# Side-chain changes in a minibinder against a Fur family regulator

The target was a Fur family ferric uptake transcriptional regulator from Yimella.

Target sequence: MQSQPATQVDAAVAAVRAQGERITTARRAVLEALADRPHLDADAVAGRVGERHPGVHRATIYRCLQSLVDLGVIAHTHVPDSATIYHLAVSGHSHSHLQCAGCQRMFDVPVAWLAELSARADRELGFTLDAGHAALLGRCADCREPGPPSGRAVNERPGYGPATNS

Starting minibinder: MSRRKKYFKINIIMKEPDLKILNRAERILFFHFKKEGPRSLLKLDGVVLFFKNNPEARERLEKEVEEILKENFPGYEFEVWSYAN

Backbone model:
């Protein structure tokens, strides 16, 4: 997964050039930072770039991240109520997210786990599921309630999928 | 205390990722630090813990994470690091 950072940088650089774009000092520095350490937010990328390239301003780094996302060379993950984290598109296998509605823990899973759902969505509905950006709500083992919700104590909230408190 | 960020991050990377081990590590760490209230994210190659931004606690919590992983997973290698500045 992260066995060859220099190879990942070379692949990302090639992807930028394939889009007709030039490799600037800022772009290379951002790609190097993400190859070295995945799952960085924008401020962490800026900090690491600034350590190695003091002449690159933070505003330039933020614009560079947005540009590289737009080019598809890097990807990002939104973490609710937290900062967006980034990774190289070539280094990260696509993944989906499971989120616990009870404790808000998030779990990445390979998109292959959604392969049958994707195939069914396409076949039955003509719908193209973007599994690499999918987030599925549920409850982890530590937040599952004993037995199903019922009308005994608390009314259910229909229309919000399987999570009972959404 | 930082006025711009609610959290700092401690990253745990497993050199040879094993999702079952990472899930166990994430669970142990999440519940160990429940009082501090971190958010946690299980990644395919590691765990990210989001703690309240408190510069004085960052190094202590990073060391505690290292100690917990060493005690509970002695046959596995993890790289633990955090970022500030």
């Amino acid at each position: 997964m992260q066995s060859q950072p220099a190879t990942q940088v070379d692949a990302a650089v090639a992807a930028v050039r394939a889009q007709g774009e030039r490799i600037t000092t800022a772009r290379r520095a951002v790609l190097e930072a993400l190859a070295d350490r995945p799952h960085l937010d924008a401020d962490a990328v800026a900090g690491r770039v600034g350590e190695r390239h003091p002449g690159v301003h933070r505003a330039t780094i933020y614009r560079c991240l947005q540009s590289l996302v737009d080019l598809g060379v890097i990807a990002h993950t939104h973490v609710p109520d937290s900062a967006t984290i980034y990774h190289l598109a070539v280094s990260g296998h696509s993944h989906s997210h499971l989120q616990c509605a009870g404790c808000q823990r998030m779990f990445d899973v390979p998109v292959a786990w959604l392969a049958e759902l994707s195939a069914r969505a396409d076949r039955e509905l003509g719908f193209t599921l973007d599994a690499g950006h999918a987030a599925l709500l549920g409850r982890c083992a530590d937040c599952r309630e004993p037995g199903p919700p019922s009308g005994r104590a608390v009314n259910e909230r229909p229309g919000y999928g399987p999570a009972t408190n959404s | 205390m930082s006025r711009r960020k609610k959290y700092f991050k401690i990253n745990i990377i497993m050199k040879e990722p094993d999702l079952k081990i990472l899930n166990r590590a994430e669970r142990i760490l999440f519940f160990h630090f429940k009082k501090e209230g971190p958010r946690s994210l299980l990644k395919l190659d590691g765990v990210v813990l989001f703690f309240k931004n408190n510069p004085e606690a960052r190094e202590r919590l990073e060391k505690e994470v290292e100690e917990i992983l060493k005690e509970n997973f002695p046959g596995y290698e993890f790289e633990v690091w955090s970022y500030a500045n």

All structures and binding outcomes here are computed predictions, with no affinity measurements behind them.

## Asn23→Met

The Asn23→Met mutant ranked lower than the starting design, which remained the incumbent. Asn23, in the binder's first helix, had only grazed target Phe107. Methionine might have offered that ring more nonpolar surface, but the mutant could not be placed reliably, leaving the loss unexplained.

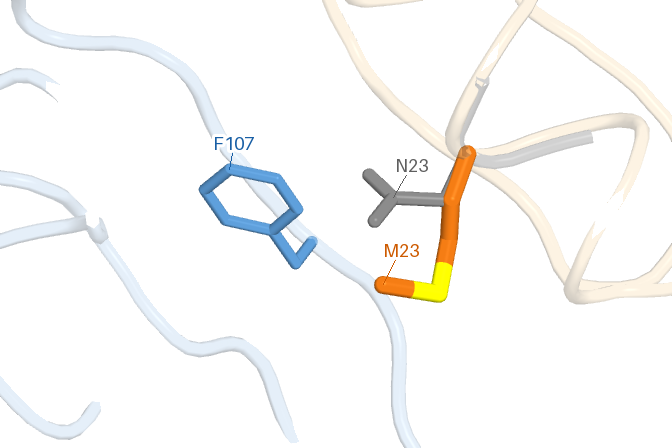
Asn23→Met near target Phe107, with the old side chain gray, the new one orange and target residues blue. Here and below, any dashes link polar atoms that lie close in one sampled model; the discussion ignores those that don't recur across predictions.

## Phe30→Leu/Leu42→Met

With Phe30→Leu/Leu42→Met, the modelled interaction became much weaker. The binder's helical Phe30 had rested against target Arg105. Leu42, in its second strand, had lain against target Phe107 and formed backbone hydrogen bonds with Met106 and Asp108, pairing the two proteins strand to strand. No dependable complex emerged, and neither change could be blamed individually.

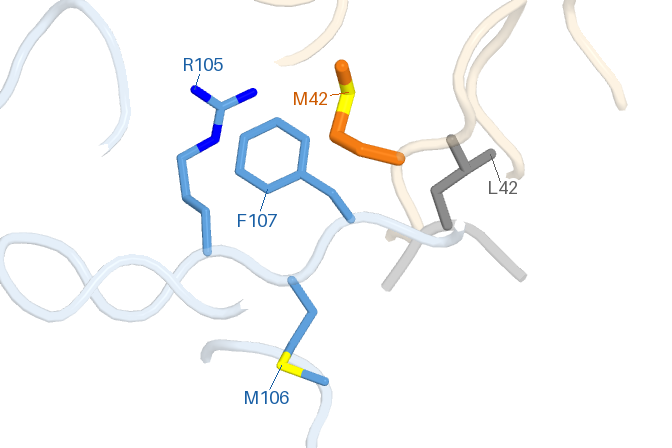
Leu42→Met beside target Arg105, Met106 and Phe107.

## Ser40→Trp/Leu44→Ile

Ser40→Trp/Leu44→Ile ranked far below the incumbent. Binder Ser40 had shared a backbone hydrogen bond with target Met106, while Leu44, in the following loop, had touched target Asp108, Val109 and Pro110. A bulky indole or a branch nearer the backbone could have disturbed this stretch, but no trustworthy pose was available to tell.

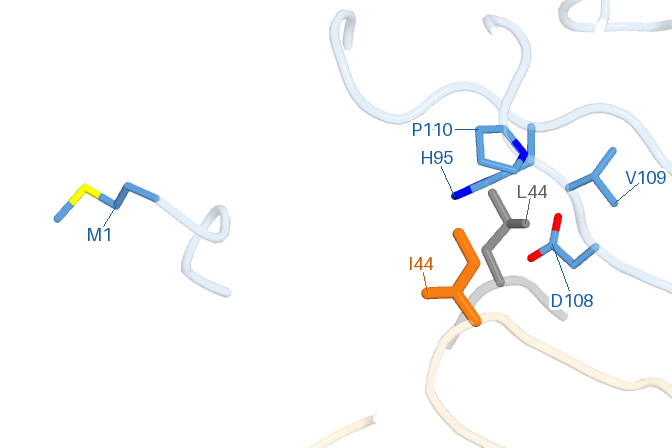
Leu44→Ile with target His95, Asp108, Val109 and Pro110.

## Leu42→Trp

Leu42→Trp greatly weakened the modelled interaction and left the binder's placement uncertain. Tryptophan may have been too large to sit beside target Phe107 while the backbone stayed paired with Met106 and Asp108.

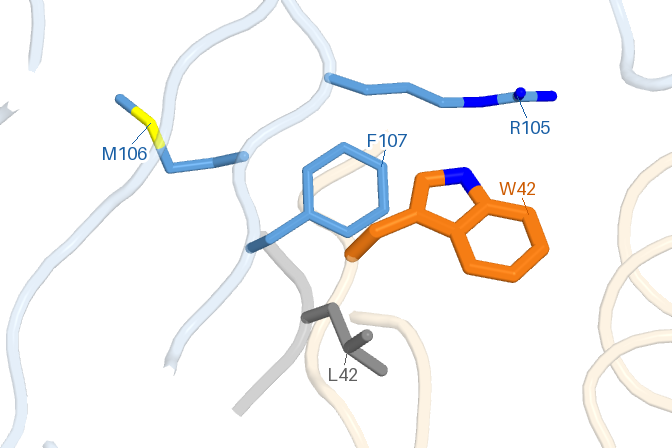
Leu42→Trp beside target Arg105, Met106 and Phe107.

## Leu41→Met

The Leu41→Met mutant ranked about level with the incumbent and was not kept. From the binder's second strand, leucine had touched target Met106, and the flexible methionine also reached Thr77 and Val79. The extra contact brought no evident advantage.

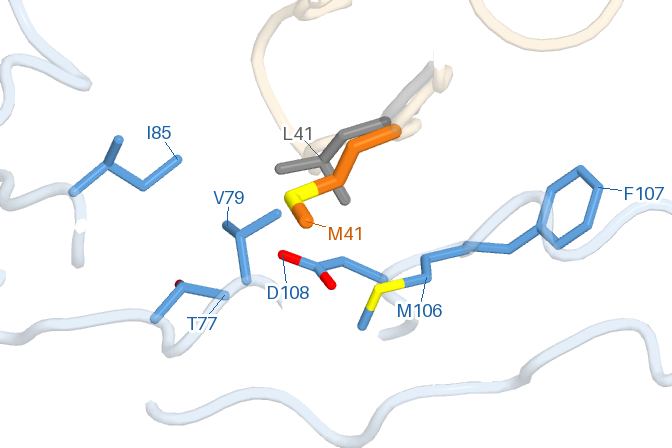
Leu41→Met among target Thr77, Val79, Ile85 and Met106.

## Leu19→Met/Glu79→Ser

Leu19→Met/Glu79→Ser made the modelled interaction weaker. Leu19, in the binder's first helix, had leaned on target Trp113, and Glu79, in its fourth strand, had formed a salt bridge with target Arg37. Serine could not supply that charge, but without a reliable pose or separate mutants the cause stayed open.

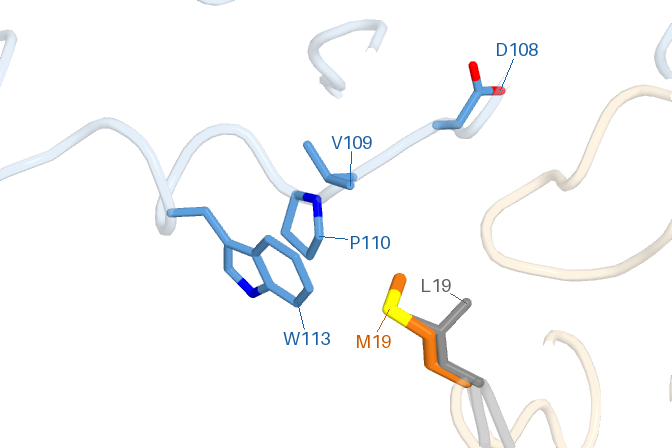
Leu19→Met near target Pro110 and Trp113.

## Leu41→Val/Leu42→Arg

The ranking fell steeply for Leu41→Val/Leu42→Arg, and no convincing complex was predicted. Valine shortened the binder side chain that had met target Met106, while arginine put a long, charged group where leucine had met target Phe107. Either might have unsettled the strand pairing.

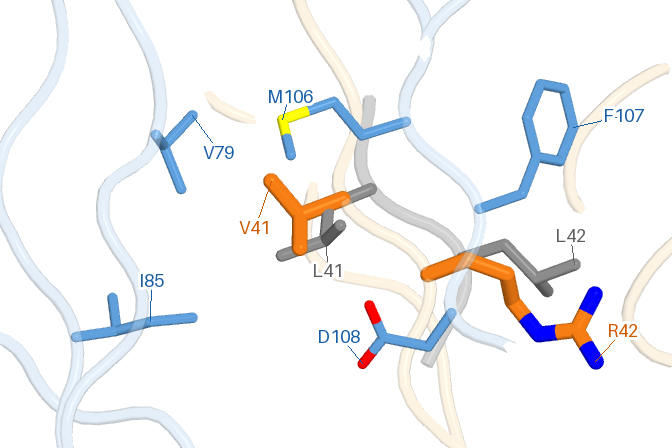
Leu41→Val/Leu42→Arg laid onto the earlier design's pose, near target Met106, Phe107 and Asp108.

## Leu42→Gln/Lys43→Pro

Leu42→Gln/Lys43→Pro ranked higher and became the incumbent. Binder Gln42 preserved both the backbone bonds to target Met106 and Asp108 and the contact with Phe107. In the adjoining loop, Pro43 still touched target His39 but gave up lysine's packing and salt bridge with Asp108.

The contacts therefore did not explain the gain. Proline may have stiffened the end of the strand in a useful shape, or glutamine may have suited its surroundings better; this mutant could not separate the two.

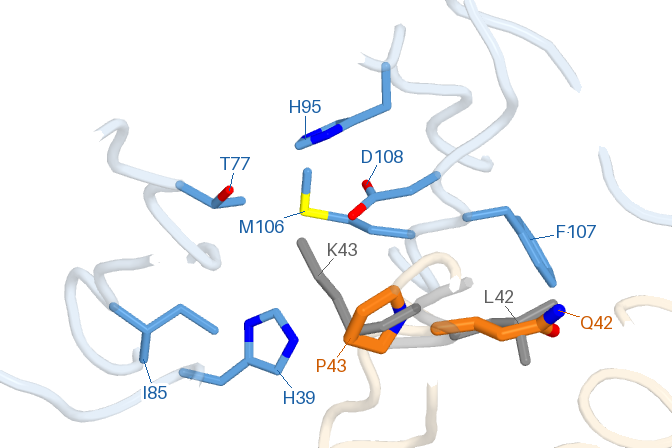
Leu42→Gln/Lys43→Pro with target His39, Met106, Phe107 and Asp108.

## Leu41→Tyr

Leu41→Tyr strengthened the modelled interaction and was carried forward. In the incumbent, binder Leu41 had touched target Thr77, Ile85 and Met106. Tyrosine kept these partners, extended to Val79 and Asp108, and hydrogen-bonded to Asp108. A ring with a polar tip plausibly suited this largely nonpolar patch bordered by a carboxylate.

Elsewhere, binder Asn11 gained a hydrogen bond to the backbone of target His39, and binder Glu79 lost its salt bridge with target Arg37.

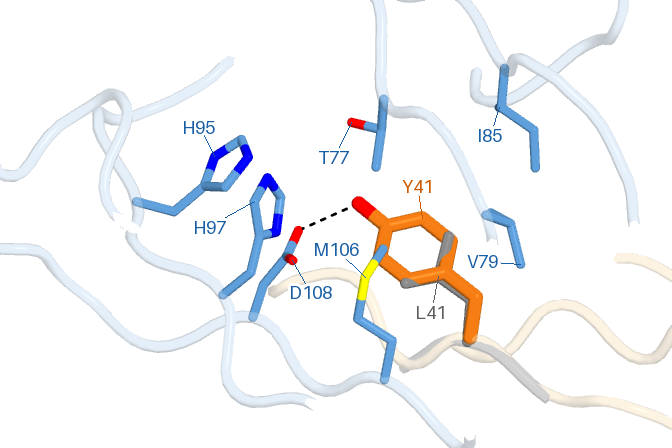
Leu41→Tyr among target Thr77, Val79, Ile85, Met106 and Asp108.

## Glu26→Leu/Ser40→Ala

Glu26→Leu/Ser40→Ala left the ranking essentially unchanged, so the incumbent stayed. In the binder's first helix, Leu26 traded glutamate's salt bridge with target Arg105 for contact with Phe107. Binder Ala40 kept the backbone bond to target Met106 and touched Arg105. Binder Arg27 also reached target Pro149, and binder Phe31 shifted from target Asp142 to Gly147 and Pro148. Gains and losses may have cancelled.

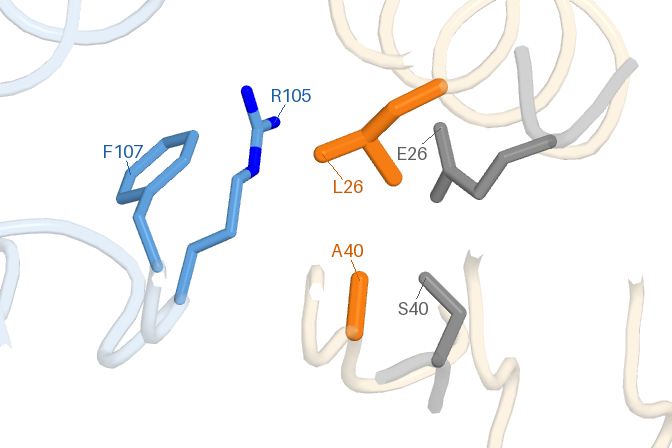
Glu26→Leu/Ser40→Ala beside target Arg105 and Phe107.

## Lys5→Glu

The modelled interaction was about as strong with Lys5→Glu, which was not adopted. Lys5, in a loop near the binder's N-terminus, had formed a salt bridge with target Asp41 and touched Asp43. Glutamate made no lasting contact, as expected of an acid near other acids. Meanwhile, binder Tyr41 and Tyr83 gained hydrogen bonds to target Thr77 and the His39 backbone, respectively. The lysine's salt bridge appeared dispensable.

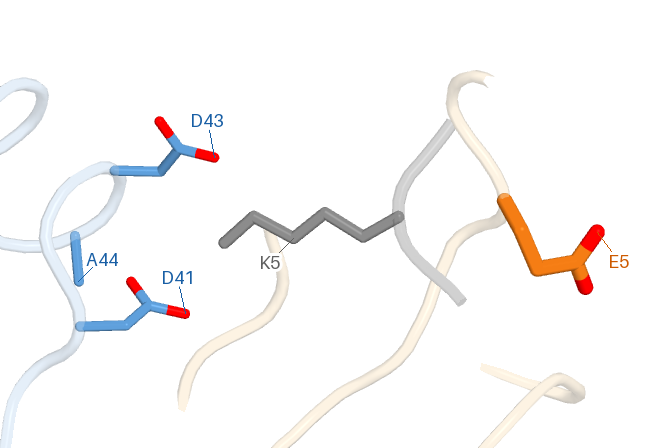
Lys5→Glu near target Asp41, Asp43 and Ala44.

## Val48→Glu/Phe50→Met

The Val48→Glu/Phe50→Met mutant ranked much lower. Both positions lay in the binder's third strand. Val48 had brushed target His39 and Ile85, whereas glutamate brushed only His39. Phe50 had rested on target Val79 and Ser82, but methionine found no stable partner. Binder Lys5, Tyr7 and Asn11 also lost contacts with the target. A charge beside nonpolar surface, the missing ring, or both may have loosened this side of the interface.

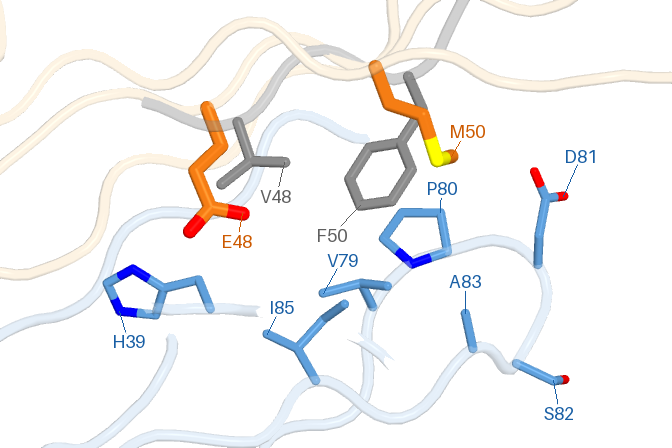
Val48→Glu/Phe50→Met with target His39, Val79, Ser82 and Ile85.

## Leu19→Met

Leu19→Met ranked on a par with the incumbent and was set aside. Both binder side chains lay against target Pro110 and Trp113, suggesting that either nonpolar shape would serve. This cast suspicion on Glu79→Ser in the earlier double mutant, although the background had since changed and the Glu79 salt bridge had already disappeared.

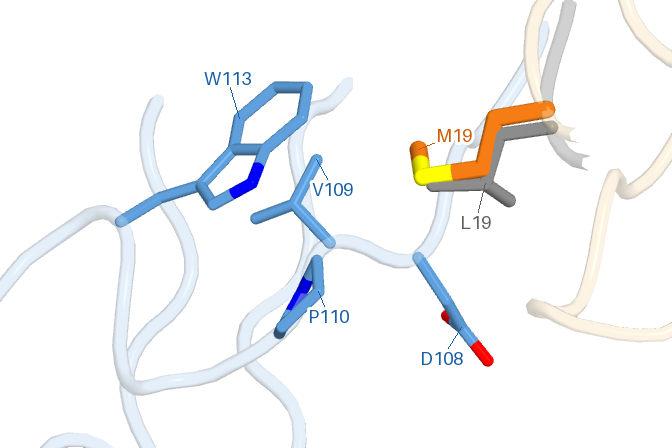
Leu19→Met beside target Val109, Pro110 and Trp113.

## Phe50→Leu

Phe50→Leu made no appreciable difference to the modelled interaction, and phenylalanine was retained. The binder's ring had packed against target Val79 and Ser82, whereas leucine only skimmed these and Ile85. Binder Tyr83 gained a hydrogen bond to the target His39 backbone, and binder Lys5 lost contact with target Asp43. The ring was apparently not essential, which hinted that Glu48 had contributed to the earlier steep drop.

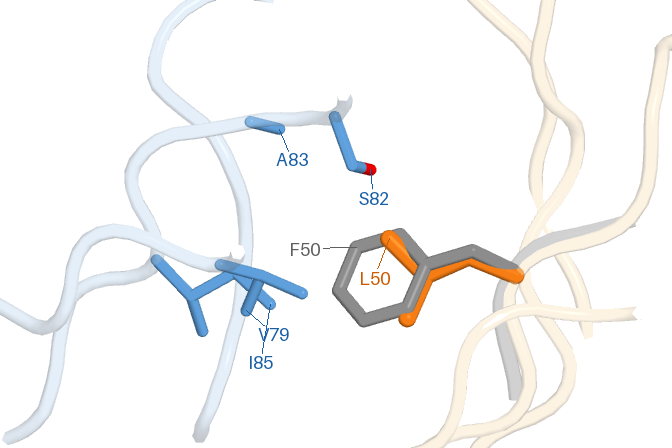
Phe50→Leu near target Val79, Ser82 and Ile85.

## Ser40→Ala

Ser40→Ala ranked higher, giving a new incumbent. The binder's backbone bond to target Met106 persisted without the serine hydroxyl. The Tyr83 bond appeared and the Lys5 contact vanished just as with Phe50→Leu, so those shifts did not readily explain the gain. Perhaps a methyl group was easier to bury than a hydroxyl. Since the same change had brought no benefit alongside Glu26→Leu, that partner had probably offset it.

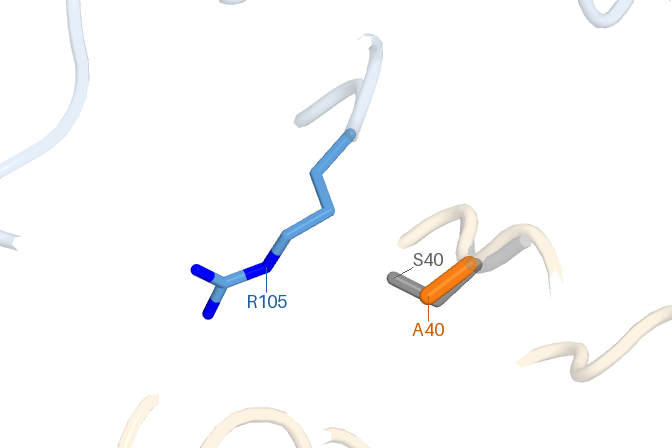
Ser40→Ala beside target Arg105.

## Ser2→Lys

The ranking held about steady with Ser2→Lys, and the change was dropped. Neither residue, in the binder's N-terminal loop, touched the target consistently, so the added charge had no evident partner.

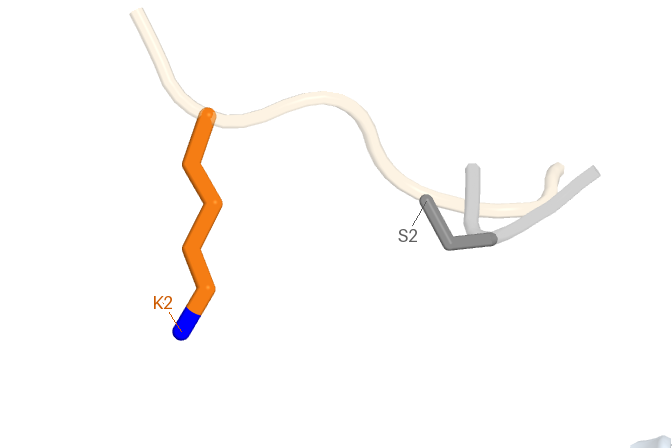
Ser2→Lys, with the old binder laid onto the new pose and no target residue close enough to draw.

## Arg4→Gly

Arg4→Gly left the modelled interaction much as it was, and the incumbent stood. This position in the same binder loop made no persistent target contact before or after, which probably explained why losing the whole side chain mattered so little.

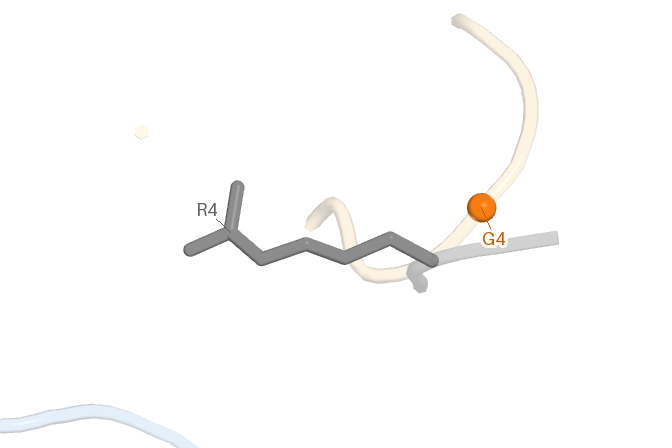
Arg4→Gly, with no target residue close enough to draw.

## Gln42→Leu

Gln42→Leu ranked lower, so glutamine stayed. Both binder residues formed the backbone bonds to target Met106 and Asp108 and touched Phe107, and these contacts offered no reason for the difference. The reversion nevertheless showed that glutamine was favored in its own right in this background. It did not establish whether Pro43 also helped.

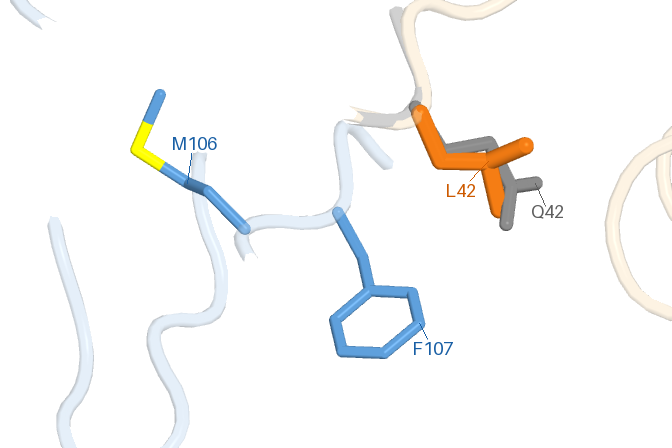
Gln42→Leu beside target Met106 and Phe107.

## The final design

The best design carried Ser40→Ala/Leu41→Tyr/Leu42→Gln/Lys43→Pro. It ranked far higher than the starting minibinder, and its interface was predicted with confidence.

Final sequence: MSRRKKYFKINIIMKEPDLKILNRAERILFFHFKKEGPRAYQPLDGVVLFFKNNPEARERLEKEVEEILKENFPGYEFEVWSYAN

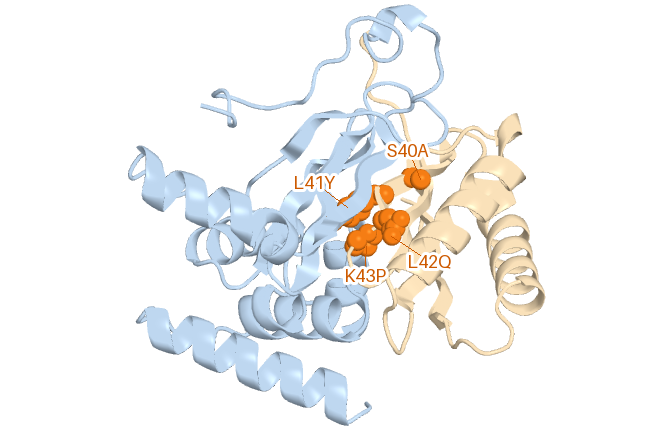
The final complex, with the target pale blue, the binder pale orange and side chains that differ from the start as orange spheres.

## What this target wants from a binder

The predictions favored a binder strand paired with target Met106 and Asp108 through the backbone of positions 40 and 42. Position 40 did best with a small, nonpolar alanine. Position 41 favored tyrosine, which covered target Val79, Ile85 and Met106 and hydrogen-bonded to Thr77 and Asp108. At 42, glutamine beside target Phe107 outranked leucine, and proline at 43 was compatible with this arrangement.

Around that strand, the models accepted leucine or methionine at binder position 19, against target Pro110 and Trp113, and phenylalanine or leucine at 50, near target Val79. Binder Glu26 seemed worth keeping opposite target Arg105. Binder Leu44 on target Pro110, Phe30 on Arg105 and Tyr83 on Leu40 and Ala44 also supported the predicted interface, though none was changed alone. The changes at binder positions 2, 4 and 5 mattered little.

The predictions argued against tryptophan at binder position 42 and methionine at 23. Tryptophan at 40, arginine at 42 and glutamate at 48 also warranted caution, but each appeared only in a double mutant. Additional contacts did not always raise the ranking, and every retained change lay in or just after the pairing strand.